A nanobody against LRR and PYD domains-containing 14-like protein

The starting design was a 113-residue nanobody (VHH), modelled with all three CDRs against a mostly helical face of LRR and PYD domains-containing 14-like protein from Clupeocephala. Every structure and outcome here came from computation, and no binding was tested experimentally.

Target sequence: MVLGCDKSLLLQFLAHVRPEEAESLSGALGEELDLSQTQLDPQVCRGLVLILEYCEGLTELDLSQCRLTDHNLDLLLPNLHKVQNIDFSGNNITDAGAQKIHSIVTRNSNIKTVRLFNNRIESREIFSTDPRFEIC

Starting nanobody: QVQLVESGGGLVQPGRSLRLSCAASGYTISRSVMAWYRQAPGKQRELVASILSNGSTDYADSVKGRFTISRDNGKNTVYLQMNSLKPEDTAVYYCNVEFRDYWGQGTQVTVSS

This is the structural model for those sequences.
Amino acid sequence: MVLGCDKSLLLQFLAHVRPEEAESLSGALGEELDLSQTQLDPQVCRGLVLILEYCEGLTELDLSQCRLTDHNLDLLLPNLHKVQNIDFSGNNITDAGAQKIHSIVTRNSNIKTVRLFNNRIESREIFSTDPRFEIC
Amino acid sequence: QVQLVESGGGLVQPGRSLRLSCAASGYTISRSVMAWYRQAPGKQRELVASILSNGSTDYADSVKGRFTISRDNGKNTVYLQMNSLKPEDTAVYYCNVEFRDYWGQGTQVTVSS
């Protein structure tokens, strides 16, 4: 159970993204929100921003294999600091998006791990000095 | 009872500007995702602009650089500034609170020479 979360908002969001599992997930949500393999179009991203603002107990966010692009990532960037561990693996993030993630993570000590495996990132040298990034 | 009331629509010539307003009552918009949608005759309703609770904005490609969404939380009102209007912008414009299923009745915008 995520403490302090607006349960009706959480249920409406989950009903949108995972309709067959929404009630079960809303009642069992702990510190992790697993949205892996959910298409993160702009509307879903706007809803996720609300969840991150209203659900204060979340520390883990799995956004792997969500077809996430740099454009849609931009909507989430201001809220990344609200969680400690984020999985962006298996998306369509390019060097431009990765550079923005790097900038946010290096300025936020509360972020503990960021996974970026299997994206479209070719320039990886900026990540080599910060062990919080899991990219290769 | 939640109401969203759009205003500011009308008939204008191409290249001119309009400012739409959406006044909310029965619901406080300050921490909401507010959106403008439009629907042209024979077309599906499409997103035009949104303003997120974190302050971020998002625009349809067809309106980027011409339209600006903003919010005045003190007046519980969201705005859409529409510059350099084109005939293709002709539609009914709707205000929406995302993930709460609240919609306004719409305001007509017609851009015609």

Residues are numbered sequentially along each chain, not by an antibody scheme. CDR1 lay against target R46, L50 and Y54, while CDR2 ran from target R46 and E53 across to L75, P78 and N79. CDR3 reached from target R46 toward F13, L9 and D6. Each mutant was built on the best nanobody so far, called the parent, and compared with it.

S53F replaced a CDR2 serine that hydrogen-bonded to target E53. The modelled interface deteriorated, and the mutation was dropped. No reliable pose emerged, but phenylalanine cannot donate that bond and probably crowded the carboxylate.

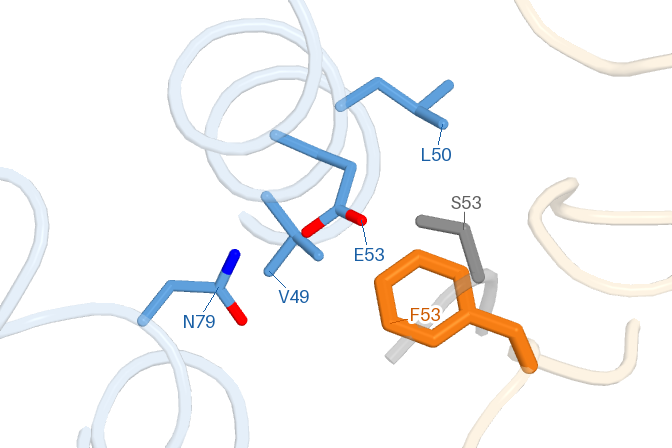
S53F near target V49, L50, E53 and N79, with the old side chain gray, the new one orange and target residues blue. These views use one predicted model apiece and draw its polar contacts as dashes; a bond that most other predictions lack is treated as absent in the text.

L52M+D58N changed a CDR2 leucine packed against target R46, V49 and L75, and an aspartate salt-bridged to target R46. Predicted binding was much weaker, so the parent stayed. The mutant could not be placed with confidence. Either the more flexible methionine or the lost charge could have been responsible.

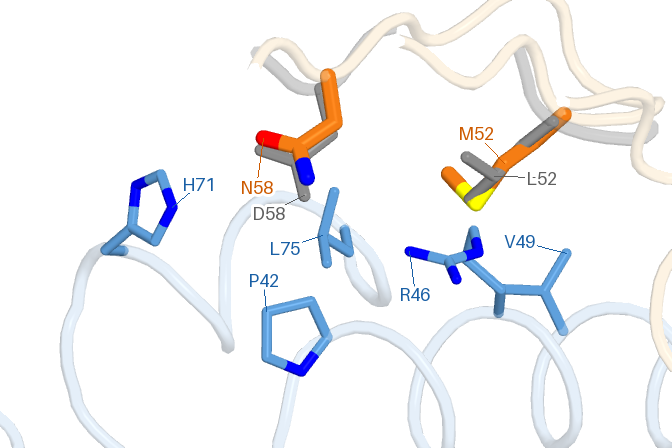
L52M+D58N near target P42, R46, V49, H71 and L75.

F99Y added a hydroxyl to the CDR3 ring resting on target F13, Q43, G47 and L50. The calculation favored this mutant, which became the parent. Tyrosine kept most of the packing, reached target Q12 and hydrogen-bonded to the backbone of target Q43, probably anchoring the ring. Elsewhere, binder R31 gained a salt bridge to target E53, while binder D58 lost its bridge to target R46.

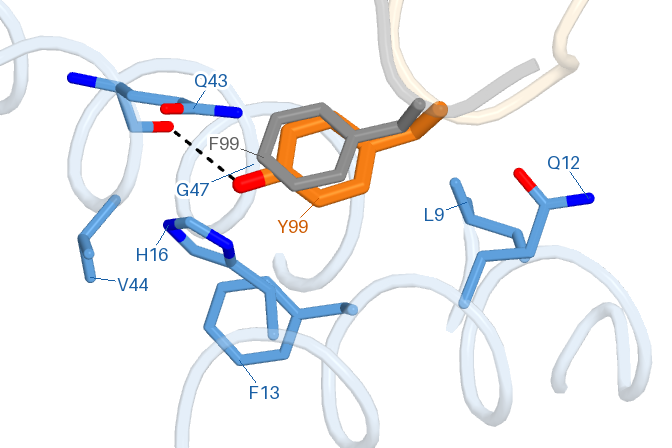
F99Y among target L9, Q12, F13, H16, Q43, V44 and G47.

T57F altered a CDR2 threonine that only grazed target L75. The modelled interface improved greatly, and the mutation was carried forward. Phenylalanine made hardly any contact either, so its own contacts did not explain the gain. Around target R46, however, framework Y37 now made a hydrogen bond, framework L47 packed, and binder D58 regained its salt bridge. The ring may have acted indirectly, by changing how the nanobody was seated.

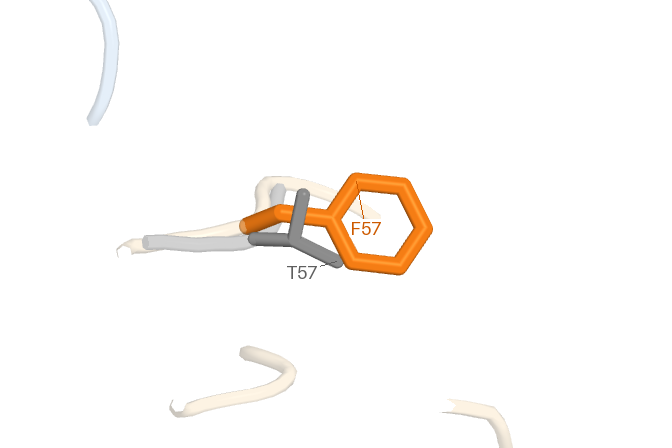
T57F, with no target residue close enough to be drawn.

V33D put an acid in place of the CDR1 valine packed on target R46 and L50. It was computed to be highly unfavorable and was discarded. No dependable pose was found. Despite the nearby arginine, burying a charge against leucine was probably too costly.

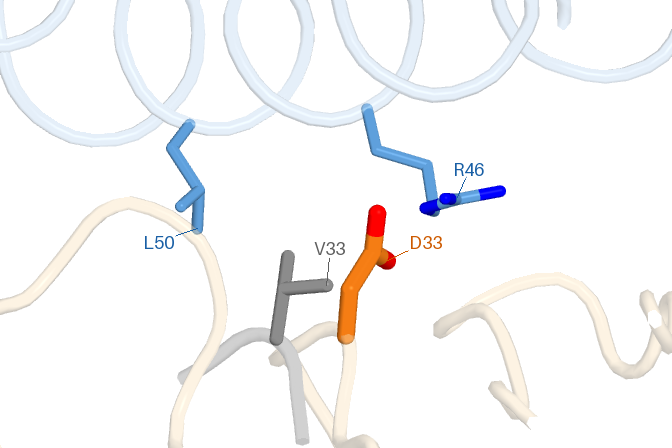
V33D beside target R46 and L50.

R31N replaced the CDR1 arginine that lay on target E53 and Y54, salt-bridging the former and bonding to the latter through its own backbone. Predicted binding fell far below the parent's, and arginine was retained. The pose shifted, leaving asparagine with only a backbone hydrogen bond to target S8. A short, neutral side chain presumably could not hold this edge in place.

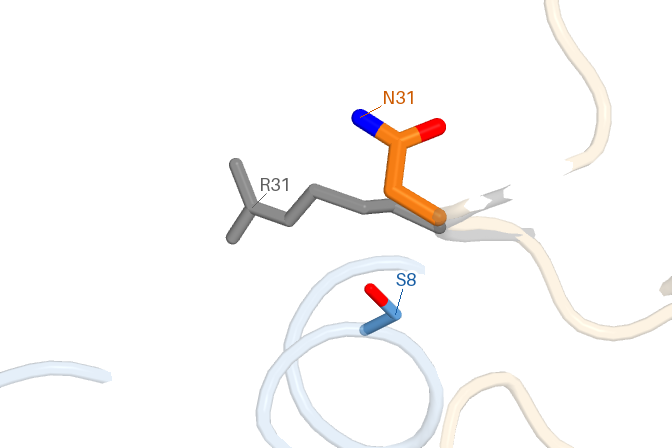
R31N near target S8, with the old binder laid onto the new pose.

R31Y+N54G changed the same arginine along with a CDR2 asparagine, which packed on target V49 and P78 and hydrogen-bonded to target N79 and the L75 backbone. The calculation strongly disfavored the pair, and neither was kept. The pose was uncertain. Tyrosine lacks the charge and glycine lacks a side chain, so either could have done the damage.

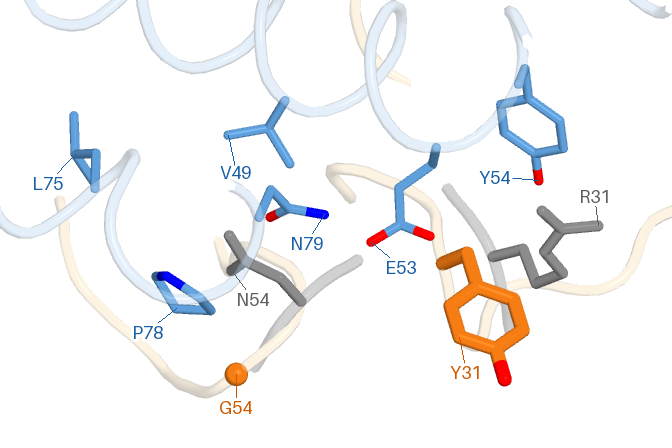
R31Y+N54G near target V49, E53, Y54, L75, P78 and N79.

S50R enlarged a CDR2 serine that scarcely reached target R46. The modelled interface deteriorated sharply, leaving the parent unchanged. There was no trustworthy pose, but a long cation beside the target's arginine would likely bring both crowding and repulsion.

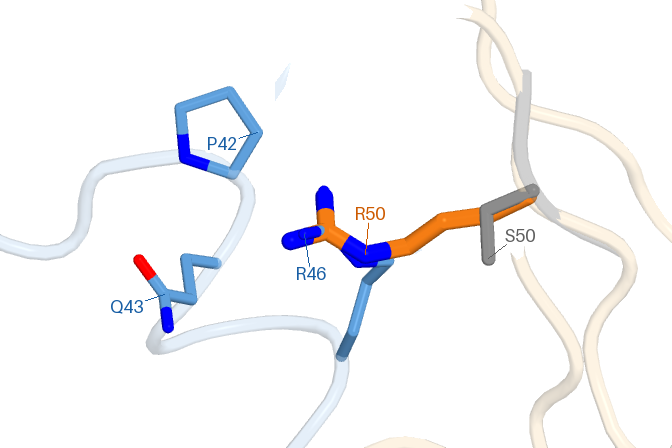
S50R near target P42, Q43 and R46, with the mutant laid onto the parent's pose.

Y99W exchanged the CDR3 tyrosine, which now packed on target Q12, F13, H16, G47 and L50 and bonded to the Q43 backbone. Predicted binding was essentially unchanged, and tyrosine stayed. Tryptophan preserved those contacts, adding packing on target Q43 and a hydrogen bond from its own backbone to target Q12. The site seemed to accept either aromatic donor, with no reward for extra bulk.

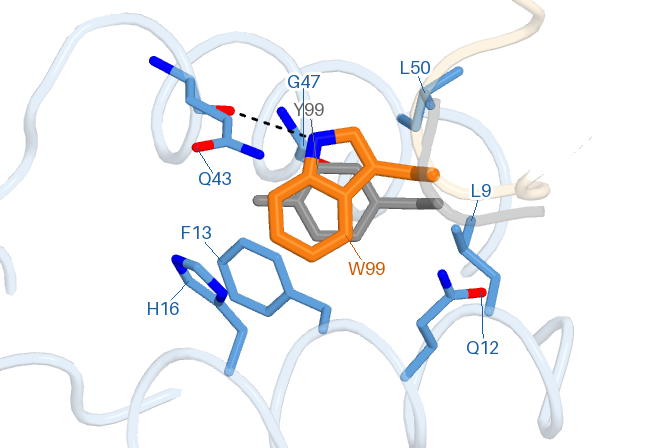
Y99W among target L9, Q12, F13, H16, Q43, G47 and L50.

R31Q put glutamine in place of the arginine at target E53 and Y54. This was computed to be very unfavorable and was not adopted. No convincing pose resulted. Since the longer amide also fell short, the position probably needed arginine's charge, its full reach, or both.

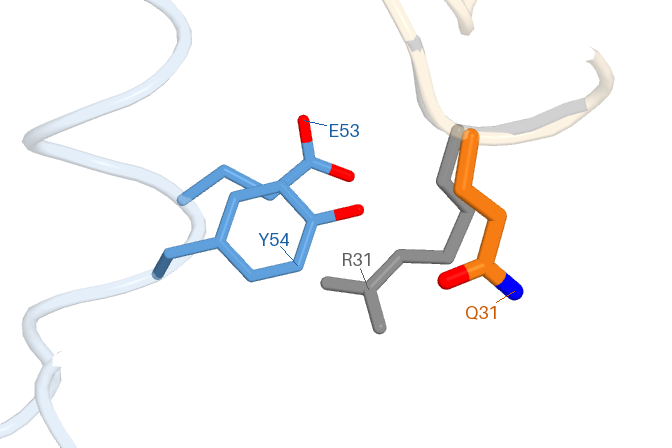
R31Q beside target E53 and Y54, with the mutant laid onto the parent's pose.

V33A+Y99F trimmed the valine on target R46 and L50 and removed the hydroxyl from the tyrosine bonded to the target Q43 backbone. Predicted binding weakened greatly, and the parent stood. Alanine touched only target L50, phenylalanine lost the hydrogen bond, and binder R31 and S53 both let go of target E53. The earlier F99Y result suggested that the hydroxyl mattered, but the alanine's share could not be separated.

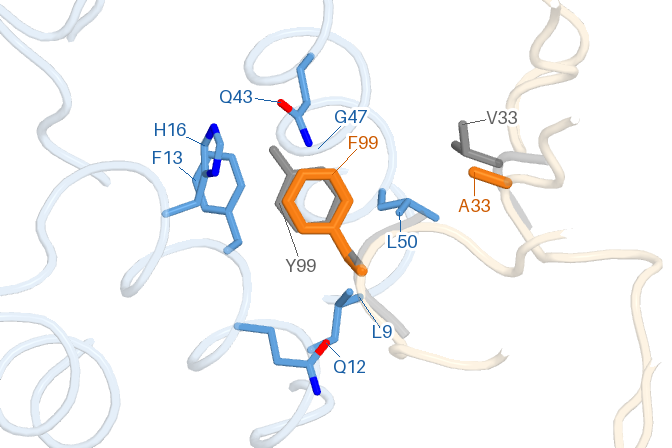
V33A+Y99F near target L9, Q12, F13, H16, Q43, G47 and L50.

S50A+S56R changed two CDR2 serines, the first at the fringe of target R46 and the second packed on target L75. The modelled interface improved, making this mutant the parent. Alanine remained marginal, whereas arginine lay along target L75 and P78, salt-bridged target D74 and hydrogen-bonded to its backbone. Its long stem and charged tip plausibly suited a nonpolar patch bordered by an acid, although neither mutation was tried alone.

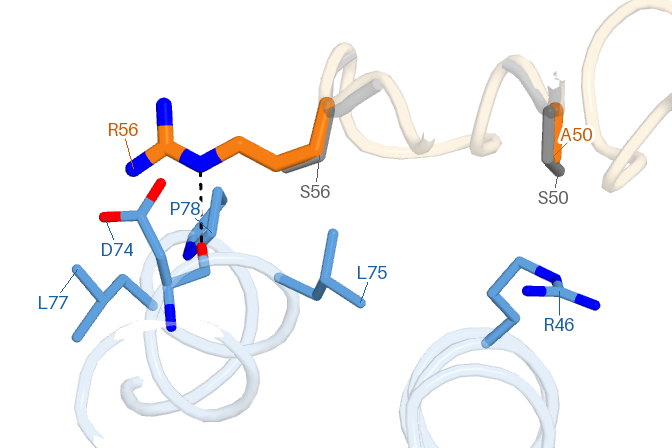
S50A+S56R near target R46, D74, L75, L77 and P78.

D58T+E98R replaced the CDR2 and CDR3 acids that salt-bridged target R46, the aspartate also touching target L75. The pair was heavily disfavored by the calculation and set aside. The pose became unreliable, probably because the target's arginine lost its acidic partners and faced a like charge.

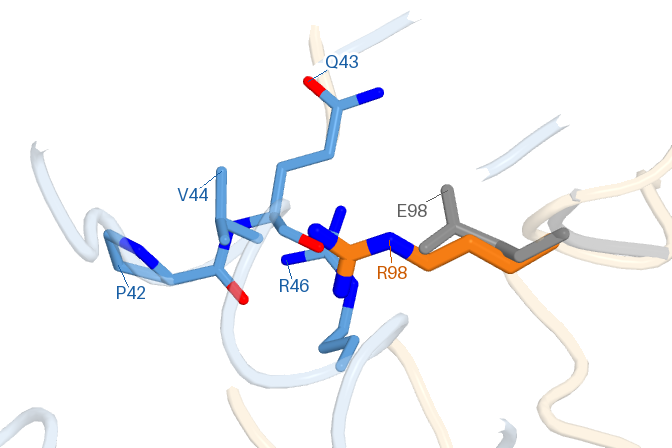
E98R near target P42, Q43, V44 and R46, with the mutant laid onto the parent's pose.

R56F+Y99F put phenylalanine in place of both the arginine on target D74, L75 and P78 and the tyrosine bonded to the target Q43 backbone. The modelled interface deteriorated markedly, so both mutations were dropped. Binder F56 packed on target D74 and P78 and binder F99 kept most of its packing, but their predecessors' polar bonds vanished, as did the bond from binder Y37 to target R46. Packing alone apparently could not compensate.

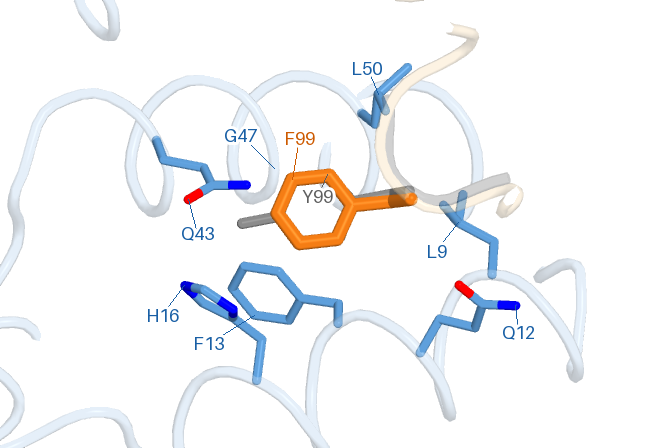
Y99F among target L9, Q12, F13, H16, Q43, G47 and L50.

R56L+D101E changed that arginine at target D74 together with a CDR3 aspartate that just brushed target Q12. Predicted binding was far weaker, and the parent was kept. No firm pose was obtained. Leucine's inability to pair with target D74 was a plausible cause, though the longer acid may have contributed.

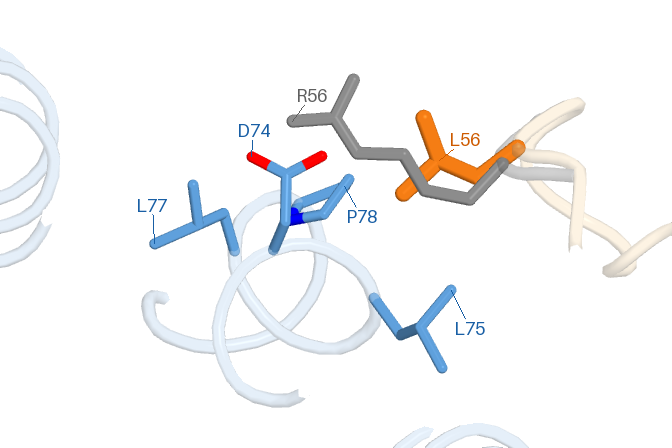
R56L near target D74, L75, L77 and P78, with the mutant laid onto the parent's pose.

The best design overall was S50A+S56R+T57F+F99Y, with a confidently modelled interface and much stronger predicted binding than the start.

Final nanobody: QVQLVESGGGLVQPGRSLRLSCAASGYTISRSVMAWYRQAPGKQRELVAAILSNGRFDYADSVKGRFTISRDNGKNTVYLQMNSLKPEDTAVYYCNVEYRDYWGQGTQVTVSS

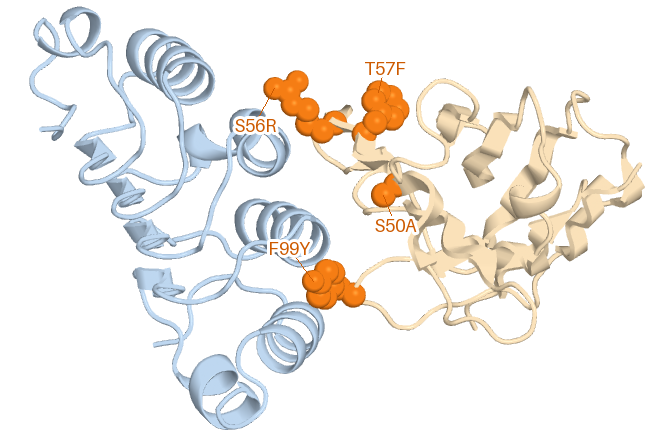
The final complex, with the target pale blue, the binder pale orange and side chains that differ from the start as orange spheres.

The predictions favored a binder that surrounded target R46, with acids at 58 and 98, nonpolar packing from V33, L47 and L52, a hydrogen bond from Y37 and a small residue at 50. On either side, they favored arginine at 31 and a small donor at 53 for target E53, and arginine at 56 for target D74. The patch around target F13, G47 and L50 suited tyrosine or tryptophan at 99, each able to bond to the target Q43 backbone. Phenylalanine at 57 was favored despite minimal contact. Binder N54 reached target N79 and binder R100 paired with target D6, though neither was varied alone. The calculation argued against an acid at 33, a bulky ring at 53, neutral replacements at 31 and added positive charge beside target R46. Evidence against hydrophobic replacements at 56, or against changing 52, 54, 58 and 98, came only from paired mutations.